# Nanobody mutations at a mixed charged and hydrophobic site on a bacterial cupin

The binding site on this bacterial cupin domain-containing protein poses a chemical problem. Hydrophobic loop residues lie close to lysines, glutamates and exposed backbone groups, so a binder must cover nonpolar surface without leaving polar groups buried and unpaired. All effects on binding described here, like all the structures, are computed and not measured.

Target sequence: MKTAHLDDMIKGWFVGAFSPTALISDACEVAVKRYKAGDREASHYHRVATEVTLILEGTVRMAGKEWGAGDIVVLEPGDITDFEALTDAVNVVVKTPSVPNDKFLTGV

Starting nanobody (VHH) sequence: EVQLVESGGGLVQPGGSLTLSCAASGSTFIFEGMAWYRQAPGKKRELVAGIDDDGNTGYMDSVKGRFTISRDNAKNSVYLQMNSLRAEDTAVYYCAASVDLKIWTEGWFAYWGQGTLVTVSS

In silico complex, binder last:
């Protein structure tokens, strides 16, 4: 049995093709992301990975729409989104596969 | 396009100090991670210090207590204050940035500067 703590992970990523993690794997990467109201992420897309975002707590804006607790947003390769936490928020993110340098900013 | 430009390198005597600066241009977004790497002749590039967008920092063991990394998100810049310099600190220092920080390994950083030379010599 192995154990880990989320607070020791970089940016909440606890599974993926990197370290530290609870499980090293290239099949997917998994994170829990904690946001404060007003936090933002730039407009971007992924070339290879599919990203599944579950809004666990709070309200966020993604892809031009507001999402709340229980909502799941799936971004396929090429889908463009930004991100804004409208409240304090907690998200669970799964990306498959886990590959380096797959996030591409738009508008640059 | 995003470009990283380092400055502040030069020749300094052992025990001296230098401040390295790195400015990002072509973007207004905040990088999730910014880092300083260095490469001495004939050696692999190594992480010196890193700082994330929440201000959490990390240092390689040999520079702890001597080097301080900081960032200014409004200027999209990262700094490395190097004190008590030693001959083994001689290297080309590179600024690196990630929009998707997961690990401090250089292969996971998409943005790199051209490097600035630091020489510590008596």
């Amino acid at each position: 049995m192995k154990t880990a703590h989320l607070d020791d992970m970089i940016k909440g990523w606890f599974v993926g093709a990197f370290s530290p993690t609870a499980l090293i794997s290239d099949a997917c990467e998994v994170a829990v992301k904690r946001y404060k109201a007003g936090d933002r992420e730039a407009s971007h897309y992924h070339r290879v990975a599919t990203e599944v975002t579950l809004i666990l707590e709070g309200t966020v804006r993604m892809a031009g729409k507001e999402w709340g607790a229980g909502d799941i947003v799936v971004l396929e390769p090429g889908d463009i989104t930004d991100f804004e936490a409208l409240t304090d928020a907690v998200n669970v993110v799964v990306k498959t596969p886990s590959v380096p340098n797959d996030k591409f900013l738009t508008g640059v | 396009e995003v470009q990283l430009v380092e400055s502040g390198g030069g020749l300094v005597q052992p025990g001296g100090s230098l401040t390295l600066s790195c400015a990002a241009s072509g973007s207004t977004f905040i990088f999730e991670g910014m880092a300083w790497y260095r490469q001495a002749p004939g050696k692999k590039r190594e992480l010196v210090a890193g700082i994330d967008d929440d201000g959490n920092t990390g240092y390689m063991d040999s520079v702890k207590g001597r080097f301080t990394i900081s960032r200014d998100n409004a200027k999209n810049s990262v700094y490395l204050q190097m004190n008590s310099l030693r001959a083994e600190d001689t290297a080309v220092y590179y600024c690196a940035a990630s929009v998707d920080l997961k690990i401090w390994t250089e292969g996971w950083f998409a943005y790199w500067g051209q490097g600035t030379l630091v020489t510590v010599s008596s």

Residues are numbered sequentially along each chain, not by an antibody scheme. In the starting model, CDR1 lies against target Ala42 and Leu105, CDR2 pairs with target Lys11, and CDR3 spreads across the rest of the site. Each variant is compared with its parent, the best design up to that point.

## The start of CDR3 and its surroundings

The first variant, p.Asp100Asn, alters a binder aspartate that forms a salt bridge with target Lys95, rests against target Lys103 and sits near the like charge of target Glu29. Computed binding goes down, and the starting design remains the parent. The variant has no reliably modelled position on the target. Asparagine keeps the shape but removes the charge, which suggests that the salt bridge is worth more than any repulsion costs.

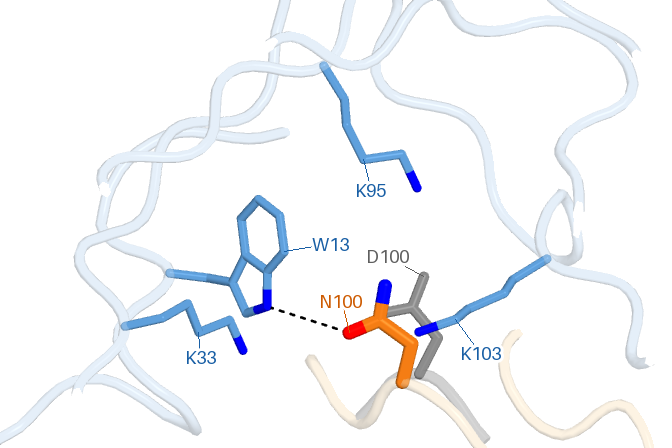
Binder mutation p.Asp100Asn is shown with the old side chain in gray, the new one in orange, and target Trp13, Lys33, Lys95 and Lys103 in blue. Dashes in these pictures mark polar contacts in a single prediction; a bond that most other predictions lack is treated as absent in the text.

In p.Thr28Asp/p.Val99Tyr/p.Thr105Glu, the original valine touches target Lys103 and Leu105, while neither threonine makes a lasting contact. Computed binding goes up, and this variant becomes the parent. Binder Tyr99 lies against target Leu105, the new acidic residues find no steady partner, and binder Phe29 gains contact with target Arg40 and Glu41. Better packing or added negative charge near a lysine-rich site could be responsible, but no single mutation can be credited.

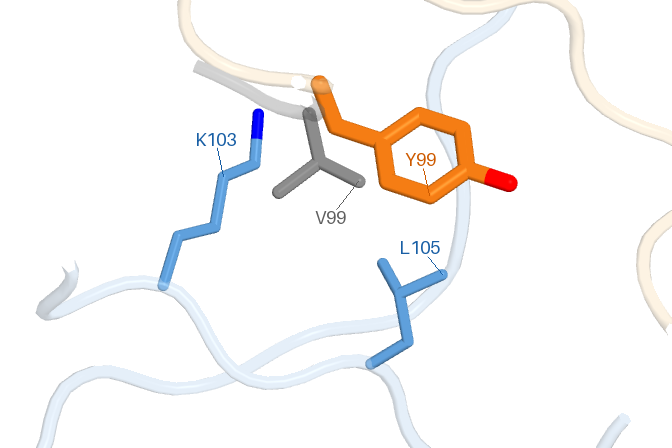
Binder mutation p.Val99Tyr is shown beside target Lys103 and Leu105.

## The contact with target Ile10 and Lys11

Binder Leu101 nestles against target Ile10 and Lys11. With p.Leu101Gln, computed binding goes down, so the parent is retained. The model no longer settles on a bound arrangement. The likely cause is that a neutral amide gives up nonpolar contact without gaining enough in return.

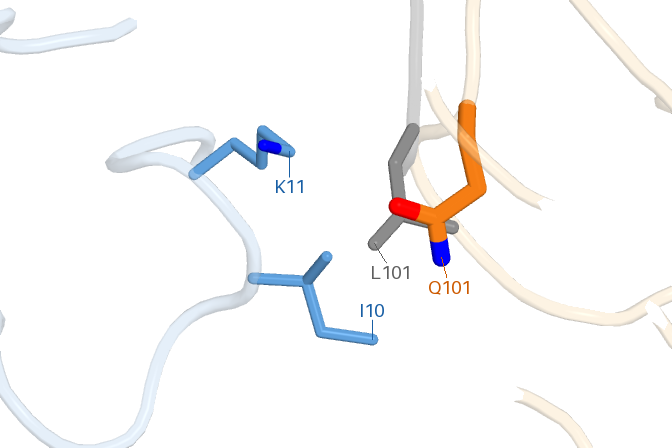
Target Ile10 and Lys11 appear with binder mutation p.Leu101Gln.

The variant p.Leu101Asp/p.Phe109Leu/p.Ala110Leu changes the same leucine and two residues that only graze target Asn101. Computed binding is about unchanged, and the mutations are not carried forward. Binder Asp101 touches target Lys11, hydrogen-bonds to target Trp13 and forms a salt bridge with target Lys33. Binder Leu110 meets target Asn101, whereas Leu109 has no stable contact.

Elsewhere, among other shifts, binder Tyr99 gains a backbone hydrogen bond to target Lys103, and binder Lys102 loses its packing against target Glu29. Gains and losses may cancel, leaving the effect of the aspartate itself unknown.

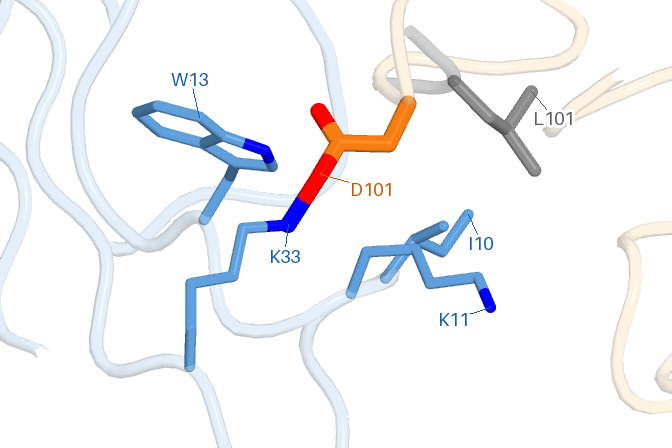
Binder mutation p.Leu101Asp is shown with target Ile10, Lys11, Trp13 and Lys33.

## Nonpolar side chains of CDR1 and CDR3

In CDR1, p.Phe29Leu replaces a ring that lies across target Arg40, Glu41 and Ala42. The parent stays, because computed binding goes down. No dependable contacts emerge for the leucine, but a smaller, branched side chain probably covers this stretch less well than a flat ring.

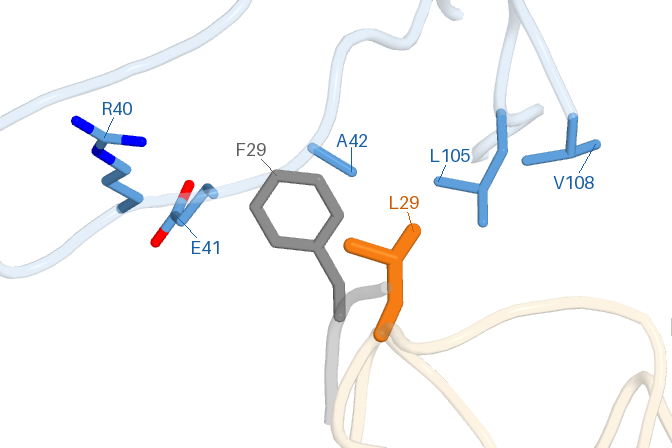
Binder mutation p.Phe29Leu is shown near target Arg40, Glu41, Ala42, Leu105 and Val108.

Binder Trp108 sits on a hydrophobic patch formed by target Ala17, Phe18, Val99 and Pro100. The mutation p.Trp108Arg sends computed binding sharply down and is discarded. The placement of the nanobody becomes uncertain. Arginine is long, but it presumably cannot replace the broad indole face, and its charge would be costly to bury here.

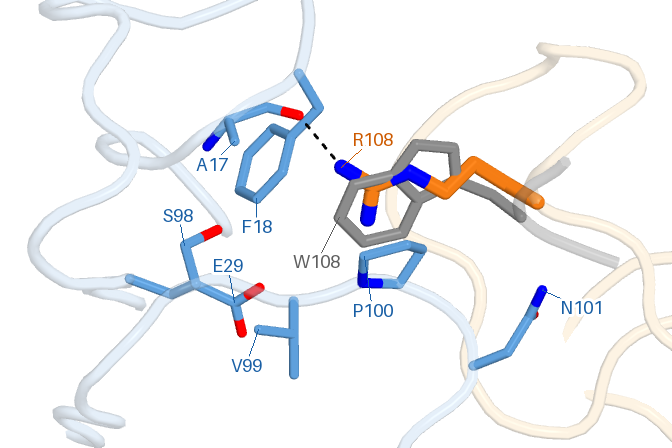
Binder mutation p.Trp108Arg is shown with target residues including Ala17, Phe18, Val99 and Pro100.

The mutation p.Leu101Ile exchanges the leucine beside target Ile10 and Lys11 for its isomer. Computed binding goes down, and leucine is kept. The complex is too poorly defined to show new contacts. Since size and hydrophobicity hardly differ, branching next to the backbone may fit this part of the loop badly.

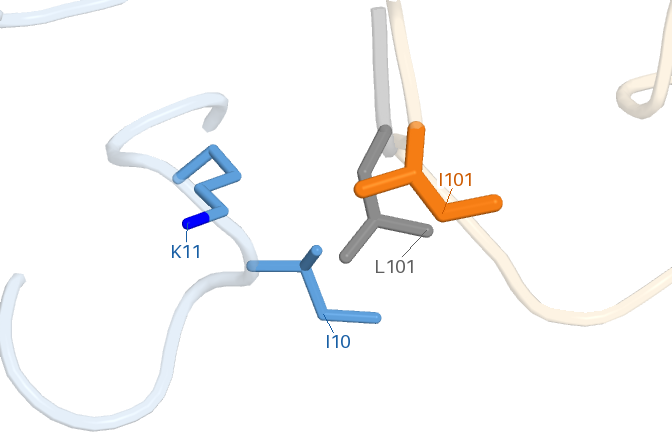
Binder mutation p.Leu101Ile is drawn next to target Ile10 and Lys11.

The variant p.Gly107Lys/p.Trp108Tyr/p.Phe109Arg spans a glycine with a backbone hydrogen bond to target Asn101, the tryptophan on the hydrophobic patch, and a phenylalanine that brushes the same asparagine. Computed binding goes far down, leaving the parent in place. No clear binding geometry results. A smaller ring may cover the patch incompletely, and the added positive charges may be unwelcome near the target's lysines, but these effects cannot be separated.

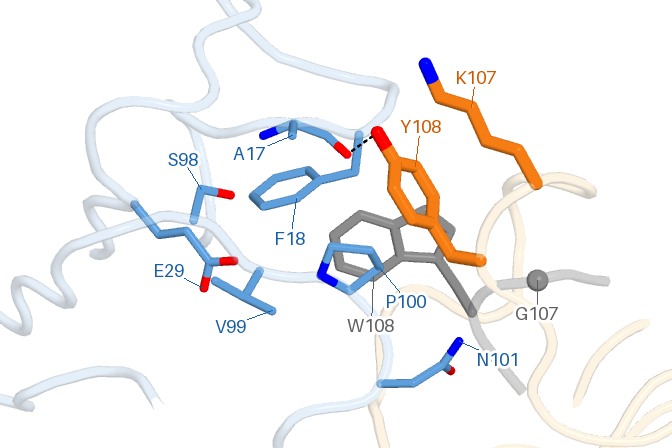
Binder mutations p.Gly107Lys/p.Trp108Tyr are shown with target residues including Ala17, Phe18, Val99, Pro100 and Asn101.

## Salt bridges and aromatic contacts

Binder Asp53 and Asp54 in CDR2 each form a salt bridge with target Lys11. The variant p.Asp53Tyr/p.Asp54Tyr/p.Trp108Ile replaces both, along with the tryptophan on the hydrophobic patch. Here computed binding goes down steeply, and the variant is dropped. Its contacts cannot be assigned with confidence. The result agrees with the other tryptophan replacements, so it does not establish how much the aspartates contribute.

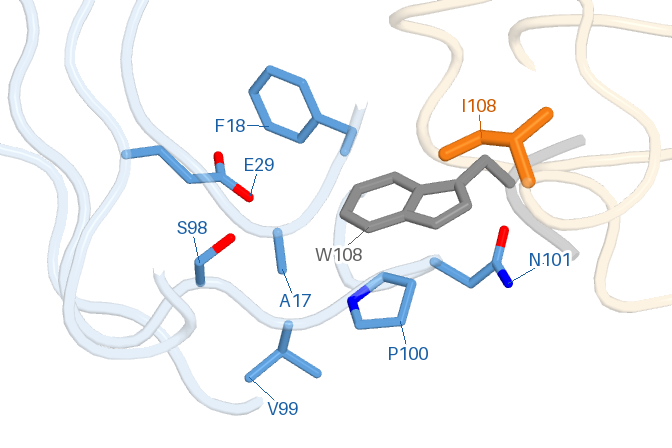
Target Ala17, Phe18, Val99 and Pro100 are among the residues drawn around binder mutation p.Trp108Ile.

In p.Phe29Tyr/p.Asp53Glu/p.Asp100Tyr, the affected residues are the ring on target Arg40, Glu41 and Ala42 and the aspartates paired with target Lys11 and Lys95. Computed binding goes down, and the parent is unchanged. The model offers no trustworthy view of the new side chains. Loss of charge at binder position 100 would fit the earlier asparagine result, although the other mutations may contribute.

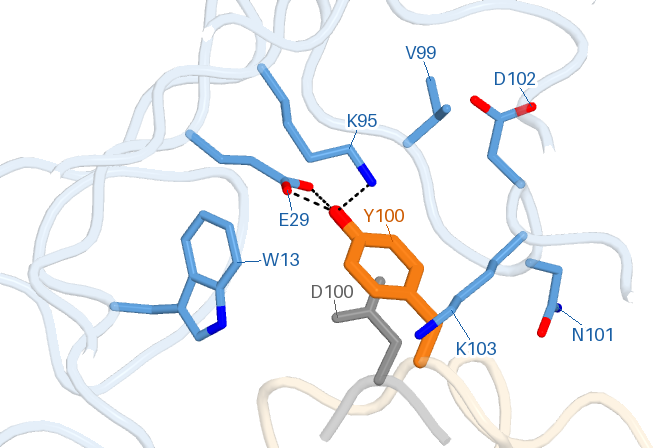
Binder mutation p.Asp100Tyr is shown with target residues including Trp13, Glu29, Lys95 and Lys103.

## CDR3 near target Asn101, Glu29 and Leu105

The mutation p.Phe109Leu, now made alone, replaces the ring that lightly touches target Asn101. Computed binding goes up, making this the new parent. The leucine's own contact is just as marginal, but neighboring binder Ala110 now rests against target Asn101. A less bulky side chain may let the loop settle closer.

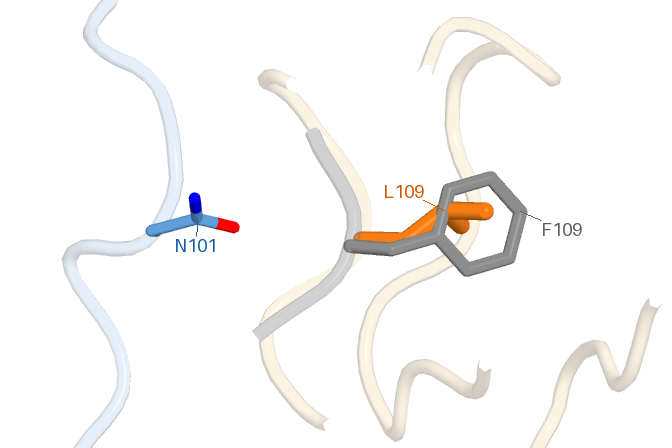
Binder mutation p.Phe109Leu is shown beside target Asn101.

Binder Lys102 lies against target Trp13 and Phe18 and forms a salt bridge with target Glu29, despite the nearby positive charge of target Lys95. With p.Lys102Val, computed binding goes down by a large margin, and lysine is retained. The variant lacks a well-defined bound position. Lysine probably serves two purposes, laying its hydrocarbon chain on the rings and bringing its amine to the glutamate. Valine has neither the reach nor the charge.

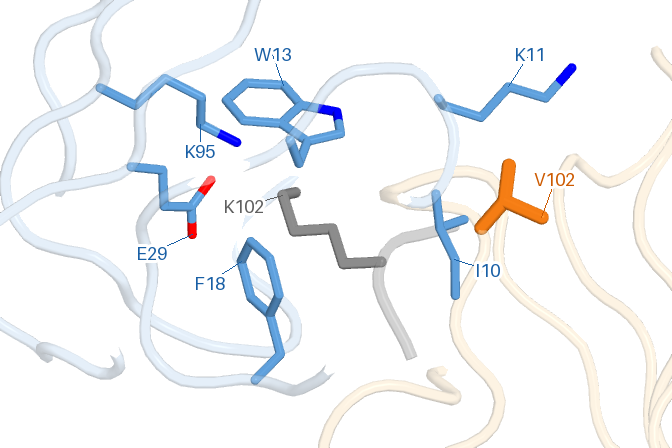
Binder mutation p.Lys102Val is shown with target residues including Trp13, Phe18, Glu29 and Lys95.

The variant p.Tyr99Ser/p.Leu101Ile/p.Tyr111Arg changes the tyrosine on target Leu105, the leucine on target Ile10 and Lys11, and another tyrosine that skims target Leu105. Computed binding goes a long way down, so none of these mutations is kept. The new contacts are unresolved. The isoleucine is unfavorable alone, and the larger drop here suggests a further cost from one or both tyrosine replacements.

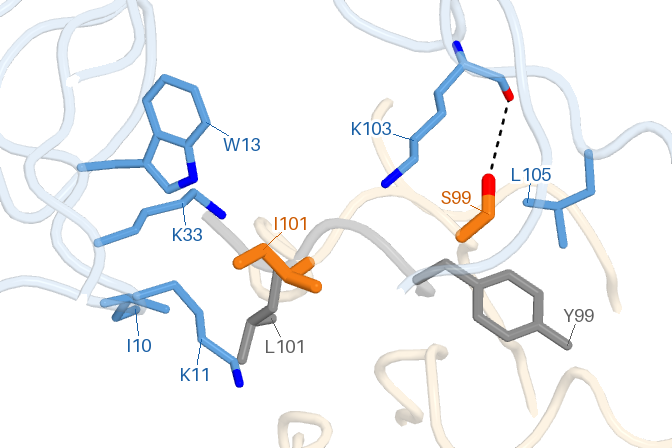
Binder mutations p.Tyr99Ser/p.Leu101Ile appear with target residues including Ile10, Lys11, Lys103 and Leu105.

The mutation p.Leu109Tyr puts a ring where the parent's leucine just reaches target Asn101. Computed binding goes down markedly, and the parent stands. No reliable complex is predicted, and so faint an original contact does not explain so large an effect. Since leucine also outperforms phenylalanine, aromatic bulk here may disturb the conformation of CDR3.

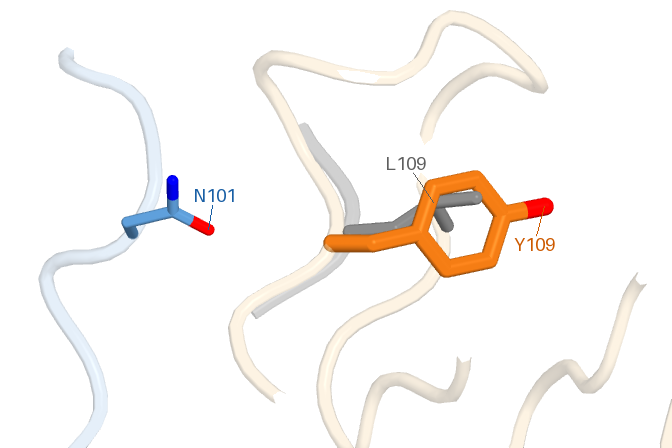
Target Asn101 is drawn with binder mutation p.Leu109Tyr.

## The loop at target Phe18 and Ser19, and the rim of the site

Binder Ile103 leans on target Phe18 and Ser19, and p.Ile103Thr replaces it with a smaller side chain bearing a hydroxyl. Computed binding goes up strongly, and the variant becomes the parent. Binder Thr103 keeps the contact with target Phe18 and adds a hydrogen bond to the backbone of target Ser19. Binder Glu105 now engages the same ring and backbone, and binder Trp104 reaches target Ile10.

Meanwhile, binder Asp100 is no longer close to the like charge of target Glu29, and binder Glu32 loses contact with target Lys11. Threonine probably satisfies an exposed backbone group while allowing the surrounding loop to seat better.

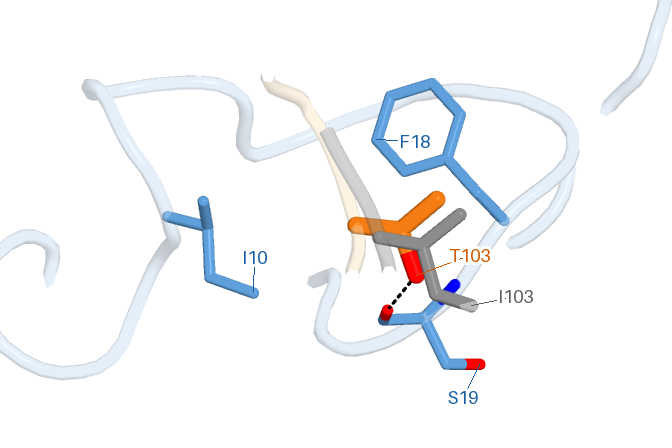
Binder mutation p.Ile103Thr is shown with target Ile10, Phe18 and Ser19.

In p.Glu105Asn/p.Gly107Asp/p.Leu109Met, the glutamate on target Phe18 and Ser19 changes together with the glycine and leucine beside target Asn101. Computed binding stays roughly level, and the parent is kept. Binder Asn105 makes no persistent contact, Asp107 preserves the backbone hydrogen bond to target Asn101, and Met109 remains peripheral. The glutamate's contacts therefore seem dispensable, unless the other mutations compensate for their loss.

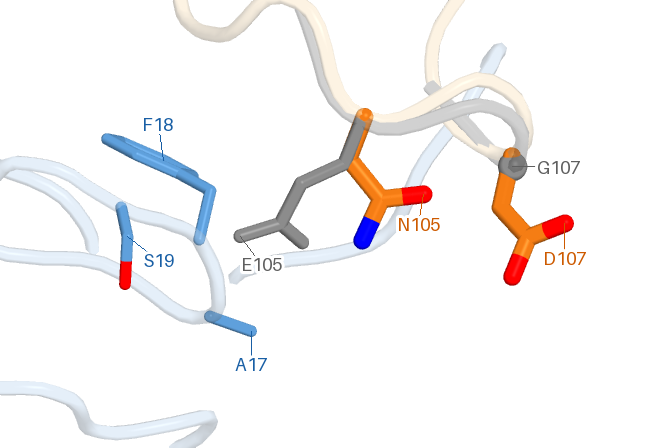
Binder mutations p.Glu105Asn/p.Gly107Asp are shown near target Ala17, Phe18 and Ser19.

The variant p.Gly26His/p.Tyr99Asn/p.Gly107Ser alters a glycine that grazes target Val108, the tyrosine on target Leu105 and the glycine bonded to target Asn101. Computed binding hardly moves, and these mutations are not adopted. Binder His26 has no regular partner, Asn99 only brushes target Lys103 and Leu105, and Ser107 keeps the backbone hydrogen bond. Binder Phe29 trades its contact with target Ala42 for one with target Leu105, which may make up for the missing tyrosine.

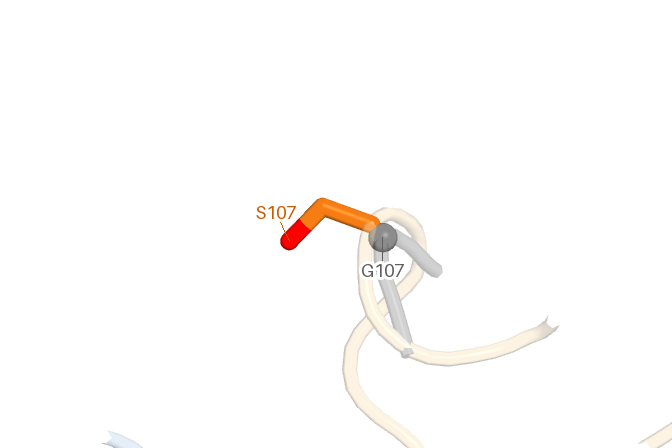
Binder mutation p.Gly107Ser is shown with no target residue close enough to be drawn.

## What the site asks of a binder

The best design overall carries p.Thr28Asp/p.Val99Tyr/p.Ile103Thr/p.Thr105Glu/p.Phe109Leu. Its computed binding is far above that of the starting nanobody, and its interface is predicted with confidence.

Final sequence: EVQLVESGGGLVQPGGSLTLSCAASGSDFIFEGMAWYRQAPGKKRELVAGIDDDGNTGYMDSVKGRFTISRDNAKNSVYLQMNSLRAEDTAVYYCAASYDLKTWEEGWLAYWGQGTLVTVSS

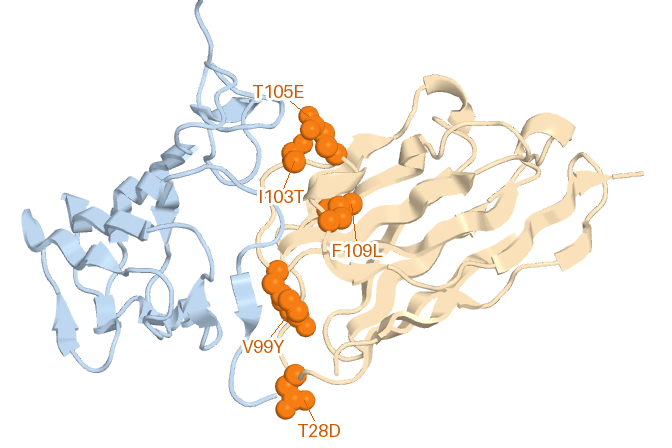
The whole final complex is shown with the target in pale blue, the binder in pale orange and the side chains that differ from the start as orange spheres.

The predictions favor an interface carried mainly by CDR3. Binder Trp108 provides a broad aromatic face for target Ala17, Phe18, Val99 and Pro100. Binder Lys102 extends a long, positive side chain past aromatic rings to target Glu29, while binder Asp100 offers a negative charge to target Lys95. At binder position 103, threonine is preferred to isoleucine, apparently because it combines packing with a hydrogen bond to the target backbone.

Around this core, the models favor phenylalanine at binder position 29 and leucine at positions 101 and 109. Binder Asp53 and Asp54 keep their salt bridges to target Lys11, though neither is tested alone. Binder positions 99, 105 and 107 accept some polar replacements in combination with other mutations, as position 101 does aspartate and position 109 methionine.

The predictions argue against replacing binder Trp108, removing the charges at positions 100 and 102, or giving up the ring at position 29. They also disfavor glutamine or isoleucine at binder position 101 and an aromatic side chain at position 109.